Side-chain replacements in an antibody Fv against a DUF5374 protein

The target is a DUF5374 domain-containing protein from Pasteurellaceae, possibly a single domain of it.

Target sequence: MINPIQKAESFSSVMIALMIFSLLYLSYSQWQSKQNQRSNFLYQQKQALQIAENQISLQMANHACEKSILRNGLRFDIACSQQQIKVNFPLGEVIIR

Starting Fv, with the heavy chain (HC) and light chain (LC) each numbered sequentially: VH: QVQLVQSGAEVKKPGASVKVSCKASGYTFTDYDMHWVRQAPGQGLEWMGEINFNRGNTNYNEKFNTRVTMTRDTSTSTVYMELSSLRSEDTAVYYCVLELPSGELIGLAYWGQGTTVTVSS VL: DIQLTQSPSFLSASVGDRVTITCSASTSVGRVEWYQQKPGKAPKLLIYTDTNLLSGVPSRFSGSGSGTEFTLTISSLQPEDFATYYCHQVEGKLHTFGQGTKLEIK

This is the structural model for those sequences.
């Protein structure tokens, strides 16, 4: 037995459903984009930390610090100063003392 | 402003050594790297190596590794480059170049006036 | 061991011309700088970190490229731009200069 839903009510229900699905899709898409950005940042930060630790090892062995490293398509710029070691990457920076 | 003043021209015989000085002034921080770059007559630029002024550690181009020595005197803000066992092909202008480890200027921004070293056979 | 090859080695051009100089690396490199040198003078830094103009450098100079191919462009050549141009790279602790490009007036 077909429910006696009016054509106008059926059209309204379809339009409401489409709006709801569109809002859910946009919310999911935004959430996924933010998770991808965070994952990319942590990936870059981890490599930058490893690079910074390698500079400490070089200094302890009386070797000069590196200046710039291209790794996995990412450029890491290194600044070794008396006070700190700073590594810049596309999404941010890491500083250690 | 930062100024790099190098020692005067040198004329040497093959087999001798030369020591070029580079005094930094107008810059009060000691946390910098000093590079040495040479240029033979009519030729391009050739990076020789660097020394960290504060720590004194060095990084030499492998081509010169056995013949070059870079040192610094923190009390006079002066860096030295010594090249031993000179050959006629070492005839060149030798530049000191100051590089800051951080801040707004990146790369080889501050150059000395150059020191001509002539090795006559 | 990284080689930088500039192209062309010699370029003749007129005031007002658009000029492009290329720098090709034998392997991918971390960053590239561009230098200008006039006869009897020390080189001057123009562009650092591939594309950034040093303060005081005219806006007609621009840099581009990444990986193995880098370019220096002068959009409208001026009389004071006739000089020799060098690219320079650093990867790890390894510094390399290109062989230079001499830009002369036509």
């Amino acid at each position: 037995m077909i429910n006696p839903i009016q054509k106008a009510e059926s059209f309204s229900s379809v339009m409401i459903a489409l709006m709801i699905f569109s809002l859910l899709y946009l919310s999911y898409s935004q959430w996924q984009s933010k998770q991808n950005q965070r994952s990319n940042f942590l990936y870059q930060q981890k490599q930058a930390l490893q690079i910074a630790e390698n500079q400490i090892s070089l200094q302890m062995a009386n070797h000069a610090c590196e200046k710039s490293i291209l790794r996995n398509g990412l450029r890491f710029d290194i600044a070794c100063s008396q006070q700190q070691i700073k590594v810049n990457f596309p999404l941010g920076e890491v500083i250690i003392r | 402003q930062v100024q790099l003043v190098q020692s005067g021209a040198e004329v040497k015989k093959p087999g001798a050594s030369v020591k070029v000085s580079c005094k930094a002034s107008g810059y009060t921080f000691t946390d910098y790297d000093m590079h040495w770059v040479r240029q033979a007559p009519g030729q391009g630029l050739e990076w020789m190596g660097e020394i960290n002024f504060n720590r004194g550690n060095t990084n030499y181009n492998e081509k010169f590794n056995t013949r070059v020595t870079m040192t610094r005197d923190t009390s006079t803000s002066t860096v030295y480059m010594e090249l031993s066992s000179l050959r006629s092909e070492d005839t060149a202008v030798y530049y000191c170049v100051l590089e800051l480890p951080s801040g707004e200027l990146i790369g080889l921004a501050y150059w000395g006036q150059g020191t001509t070293v002539t090795v006559s056979s | 061991d990284i080689q930088l090859t500039q192209s062309p080695s010699f370029l003749s051009a007129s005031v007002g011309d658009r000029v492009t100089i290329t720098c090709s690396a034998s392997t991918s490199v971390g960053r590239v700088e561009w230098y200008q040198q006039k006869p009897g003078k020390a080189p001057k830094l123009l562009i650092y970190t591939d594309t950034n103009l040093l303060s005081g450098v005219p806006s007609r100079f621009s840099g581009s490229g990444s990986g193995t191919e880098f370019t220096l462009t002068i959009s409208s050549l001026q009389p004071e731009d006739f000089a020799t141009y060098y690219c320079h790279q650093v990867e790890g602790k390894l510094h390399t200069f290109g062989q230079g490009t001499k830009l002369e007036i036509k």

All structures and outcomes here are computed predictions, and no binding has been measured.

The first trial is HC N54R/E104Y, which, per the model, probably boosts affinity for the target. In CDR-H2, R54 rests against target Q82, as the asparagine did. In CDR-H3, E104 has no stable contact, whereas Y104 grazes target K86 and N88. HC N57 meanwhile loses its hydrogen bond to the backbone of target H63. These modest shifts do not clearly explain the gain, and neither replacement can be credited alone. The variant becomes the current lead.

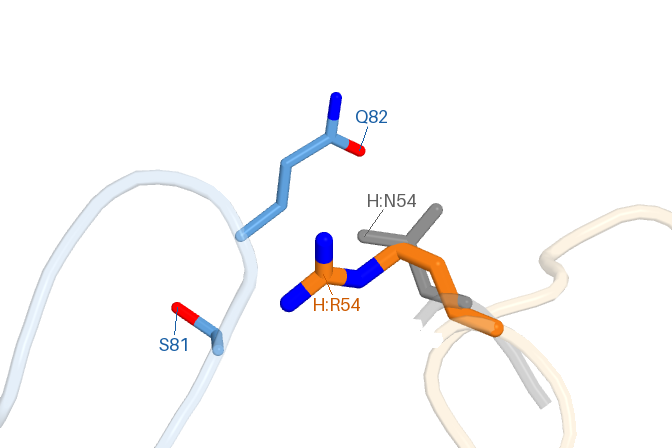
HC N54R near target S81 and Q82, with the old side chain in gray, the new one in orange and target residues in blue. Dashes in these pictures mark polar contacts in a single prediction; only those that persist from model to model count as bonds in the text.

Trial 2 is LC V29M, and next to the current lead this variant is predicted to bind better. The CDR-L1 valine only brushes target L70, while the longer methionine also brushes R75. Its neighbors change more: the backbones of LC G30 and R31 gain hydrogen bonds to target R75 and S68, respectively. LC R31 gives up its packing on S68 and its salt bridge with D77, and LC E91 its bond to the L70 backbone. Methionine may therefore act by reseating the loop. It is carried forward.

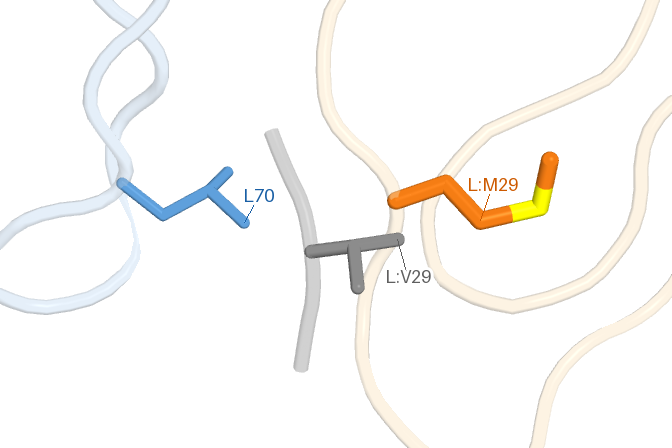
LC V29M beside target L70.

In trial 3, HC N57K/LC K93Y is expected to lower affinity. The CDR-H2 asparagine lies against target N62 and H63, but lysine keeps only N62. In CDR-L3, Y93 preserves the lysine's contacts with target A64 and E66 and adds C65. Elsewhere, LC S28 settles against target L70, while HC D31 loses its hold on S81 and Q82. That loss may outweigh the additions, though either replacement could cause it. Both are discarded.

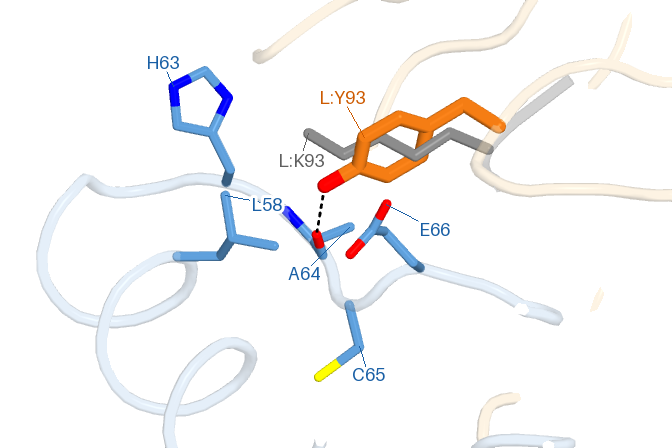
LC K93Y with target L58, H63, A64, C65 and E66.

If HC E50Q/S102F is introduced, as in trial 4, the predicted result is severe impairment. The model no longer places the Fv reliably, so new contacts cannot be read. In the current lead, E50 of CDR-H2 joins HC D33 and E99 in forming salt bridges with target K67, and neutral glutamine cannot supply that charge. S102 of CDR-H3 only skims target A79, where a phenyl ring might crowd the surface. Either change could be responsible, and neither is kept.

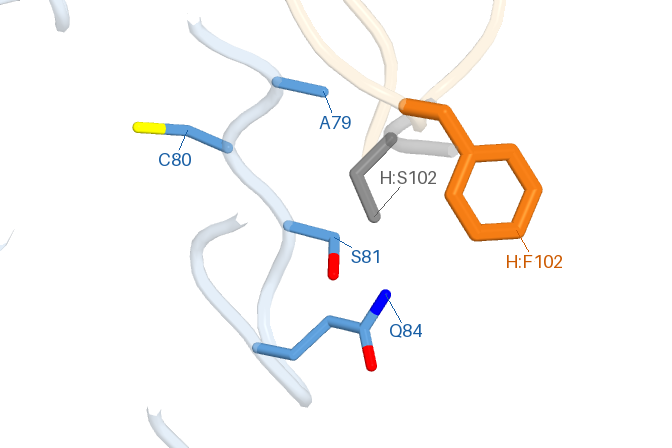
HC S102F laid onto the earlier design's pose, near target A79, C80, S81 and Q84.

Trial 5 is HC G103D, which, according to the model, probably does not alter affinity. This CDR-H3 glycine lightly touches target A79 and K86, and aspartate makes no lasting contact, even with the oppositely charged lysine. The position appears peripheral, and the current lead stands.

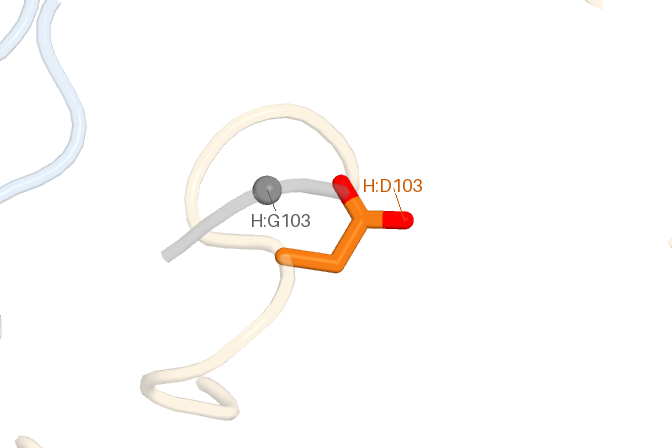
HC G103D, with the old binder laid onto the new pose and no target residue close enough to draw.

The HC N57S variant of trial 6 is predicted to bind about as well as the current lead. Serine lies against target N62 and H63 just as asparagine does, suggesting that the amide is dispensable. With nothing gained, N57 stays.

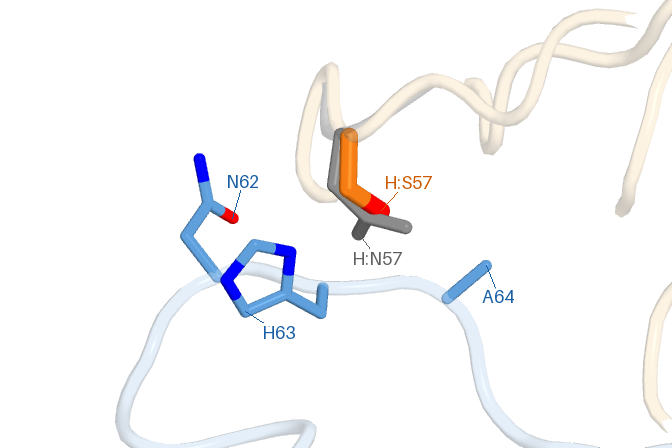
HC N57S beside target N62, H63 and A64.

In trial 7, LC G92E/K93L is expected to lower affinity sharply, and no dependable complex emerges. In the current lead, G92 of CDR-L3 forms backbone-to-backbone hydrogen bonds with target K67 and S68, while K93 bonds to the A64 backbone and lies against A64 and E66. A side chain at 92 could obstruct this close approach, and leucine removes a positive charge near E66. The trial cannot separate these effects, and both replacements are dropped.

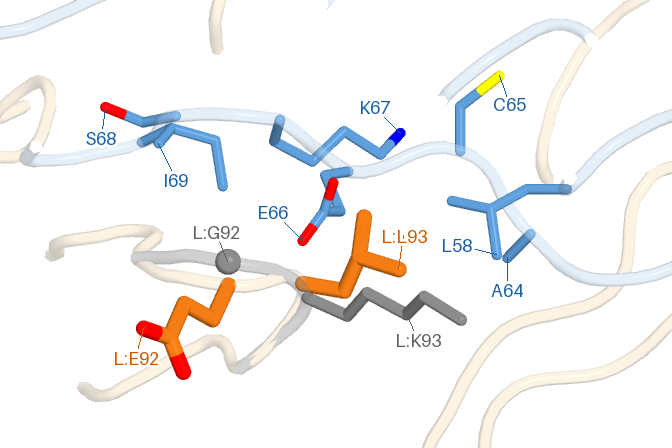
LC G92E/K93L laid onto the earlier design's pose, along target L58 and A64 through I69.

If HC R54S is introduced in trial 8, the modelled verdict is essentially no change in binding. Arginine's packing against target Q82 gives way to a hydrogen bond from serine, and HC L105 gains contact with target I78. A small polar residue thus seems to serve as well as a long charged one. R54 is retained.

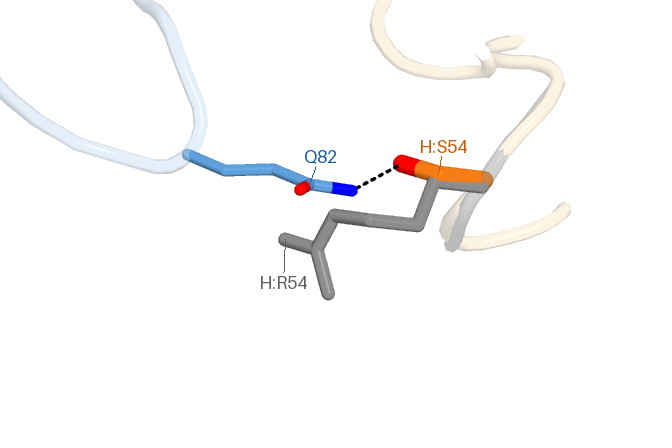
HC R54S beside target Q82.

Trial 9 is HC S102G/LC G30F, which, per the model, probably lowers affinity greatly. The variant has no trustworthy placement on the target. HC S102 has only its faint contact with target A79 to lose, although glycine could loosen CDR-H3. LC G30 bonds through its backbone to target R75, and a bulky ring could disturb that fit. Both explanations remain possible, and the current lead is unchanged.

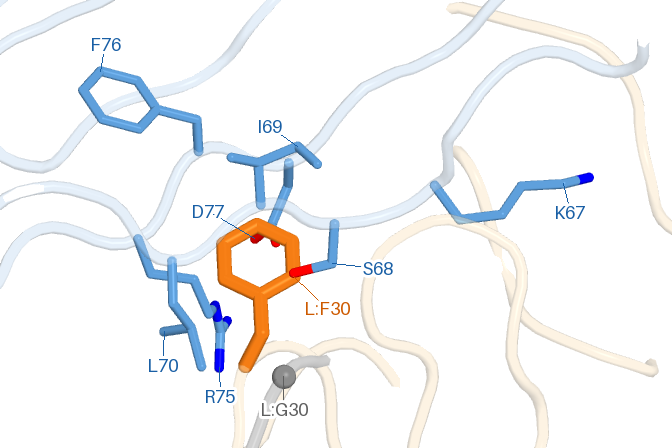
LC G30F laid onto the earlier design's pose, near target K67 through L70 and R75 through D77.

Next to the current lead, the LC E91Q/G92T variant of trial 10 is predicted to bind far worse, and its position on the target is unresolved. E91 rests on target L70, a contact that the similarly sized glutamine could plausibly keep. Suspicion falls more on the branched threonine, placed where the backbone pairs with target K67 and S68, but it is not tested alone. Neither is adopted.

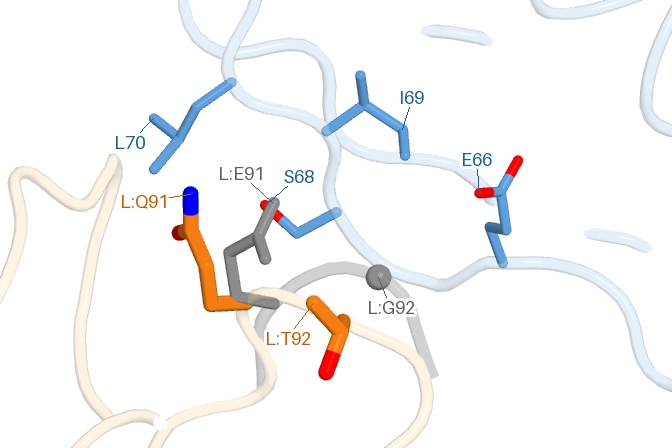
LC E91Q/G92T laid onto the earlier design's pose, near target E66, S68, I69 and L70.

In trial 11, LC S28D is expected to leave affinity intact. Serine and aspartate both make only glancing contact with target L70, so the added charge in CDR-L1 probably remains exposed to solvent. S28 stays.

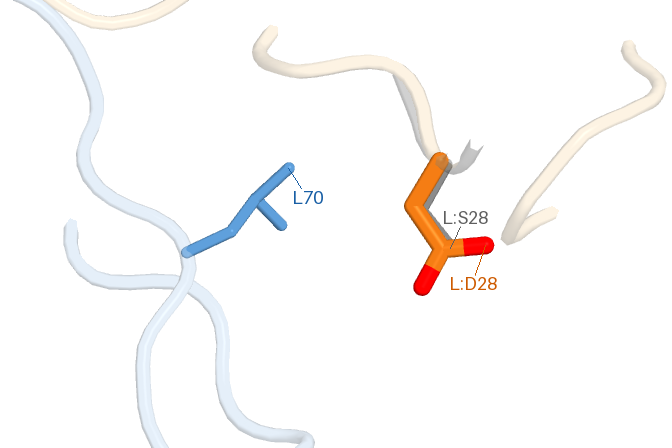
LC S28D beside target L70.

If LC G92R is introduced in trial 12, the forecast for binding is severe impairment, with no reliable bound arrangement. Here the loss of glycine alone is enough. Its backbone pairing with target K67 and S68 probably requires either the room or the unusual backbone angles that glycine allows. The replacement is rejected.

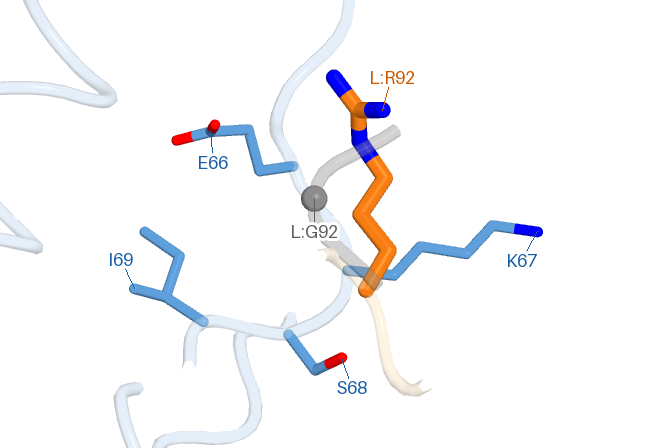
LC G92R near target E66, K67, S68 and I69.

Trial 13 is HC R54T/LC G92N, which, by the model's estimate, probably lowers affinity greatly. Again the complex cannot be placed with confidence. HC 54, beside target Q82, has already accepted serine, so LC 92 is the likelier cause. Every variant with a side chain there, whether acidic, basic or neutral, fares badly, which points to geometry more than charge. The current lead remains.

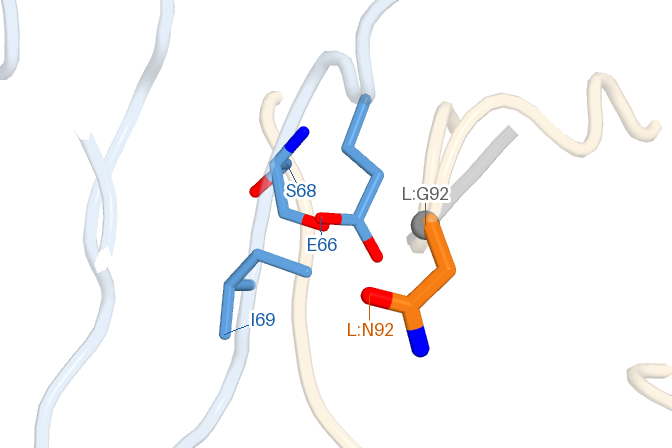
LC G92N laid onto the earlier design's pose, near target E66, S68 and I69.

The LC R31Y variant of trial 14 is predicted to bind far worse than the current lead. The CDR-L1 arginine hydrogen-bonds to the backbone of target K67, bonds through its own backbone to S68, and lies against D77. Tyrosine touches the same residues but makes neither bond. Filling the space is apparently no substitute for those polar links, and a positive charge may also suit the nearby D77. R31 is kept.

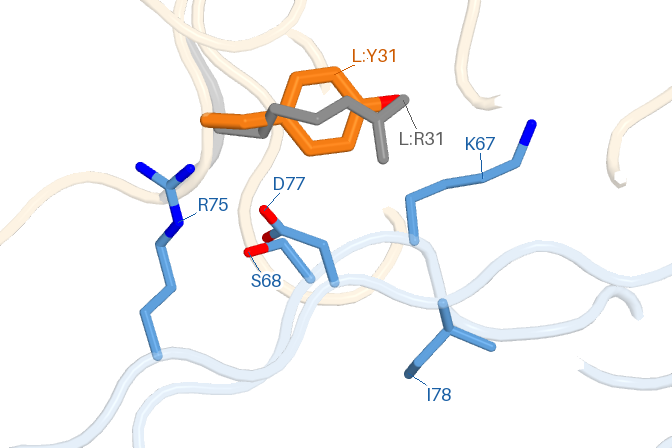
LC R31Y among target K67, S68, R75, D77 and I78.

In trial 15, HC N57Y is expected to leave affinity about the same. The ring keeps the contacts with target N62 and H63 and extends to A64, but HC R55 loses its packing against target Q59. Gain and loss may cancel, and the replacement is not adopted.

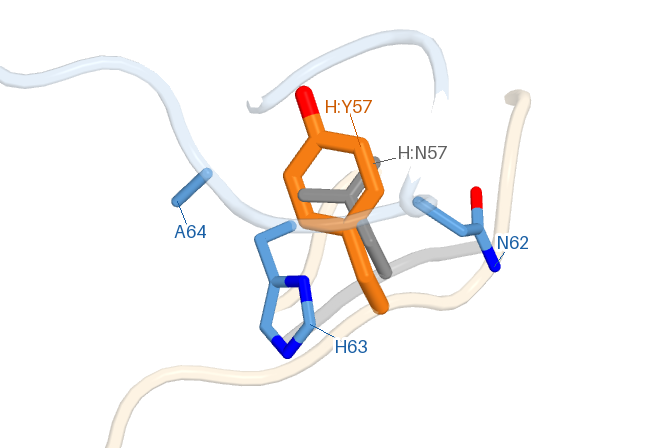
HC N57Y beside target N62, H63 and A64.

The best design overall is that of trial 2, carrying HC N54R/E104Y and LC V29M. It is predicted to bind far better than the starting Fv, with moderate confidence in the modelled interface.

Final sequence: VH: QVQLVQSGAEVKKPGASVKVSCKASGYTFTDYDMHWVRQAPGQGLEWMGEINFRRGNTNYNEKFNTRVTMTRDTSTSTVYMELSSLRSEDTAVYYCVLELPSGYLIGLAYWGQGTTVTVSS VL: DIQLTQSPSFLSASVGDRVTITCSASTSMGRVEWYQQKPGKAPKLLIYTDTNLLSGVPSRFSGSGSGTEFTLTISSLQPEDFATYYCHQVEGKLHTFGQGTKLEIK

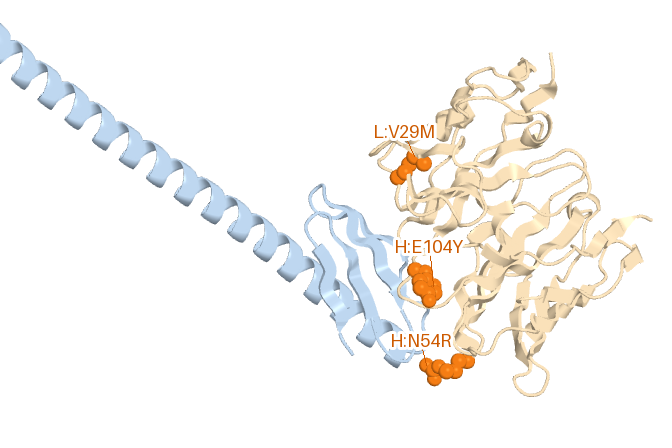
The final complex, with the target in pale blue, the binder in pale orange and side chains that differ from the start as orange spheres.

The predictions favor a binder built around target K67 and S68. Acidic side chains at HC 33, 50 and 99 pair with K67, although none is tested alone. The clearest requirements are glycine at LC 92, for backbone pairing, and arginine at LC 31, whose hydrogen bonds tyrosine does not reproduce. Methionine is favored over valine at LC 29. Supporting contacts come from LC G30 and D50 at target R75, LC K93 at A64 and E66, and HC D31 at S81 and Q82.

The margins are more permissive. HC 54 accepts arginine or serine, HC 57 accepts asparagine, serine or tyrosine, and HC 103 and LC 28 tolerate aspartate without predicted benefit. The models argue against any side chain at LC 92 and against trading the polar links of LC R31 for bulk. On the weaker evidence of paired replacements, they also discourage neutralizing HC E50, placing large rings at LC 30 or HC 102, and combining HC K57 with LC Y93.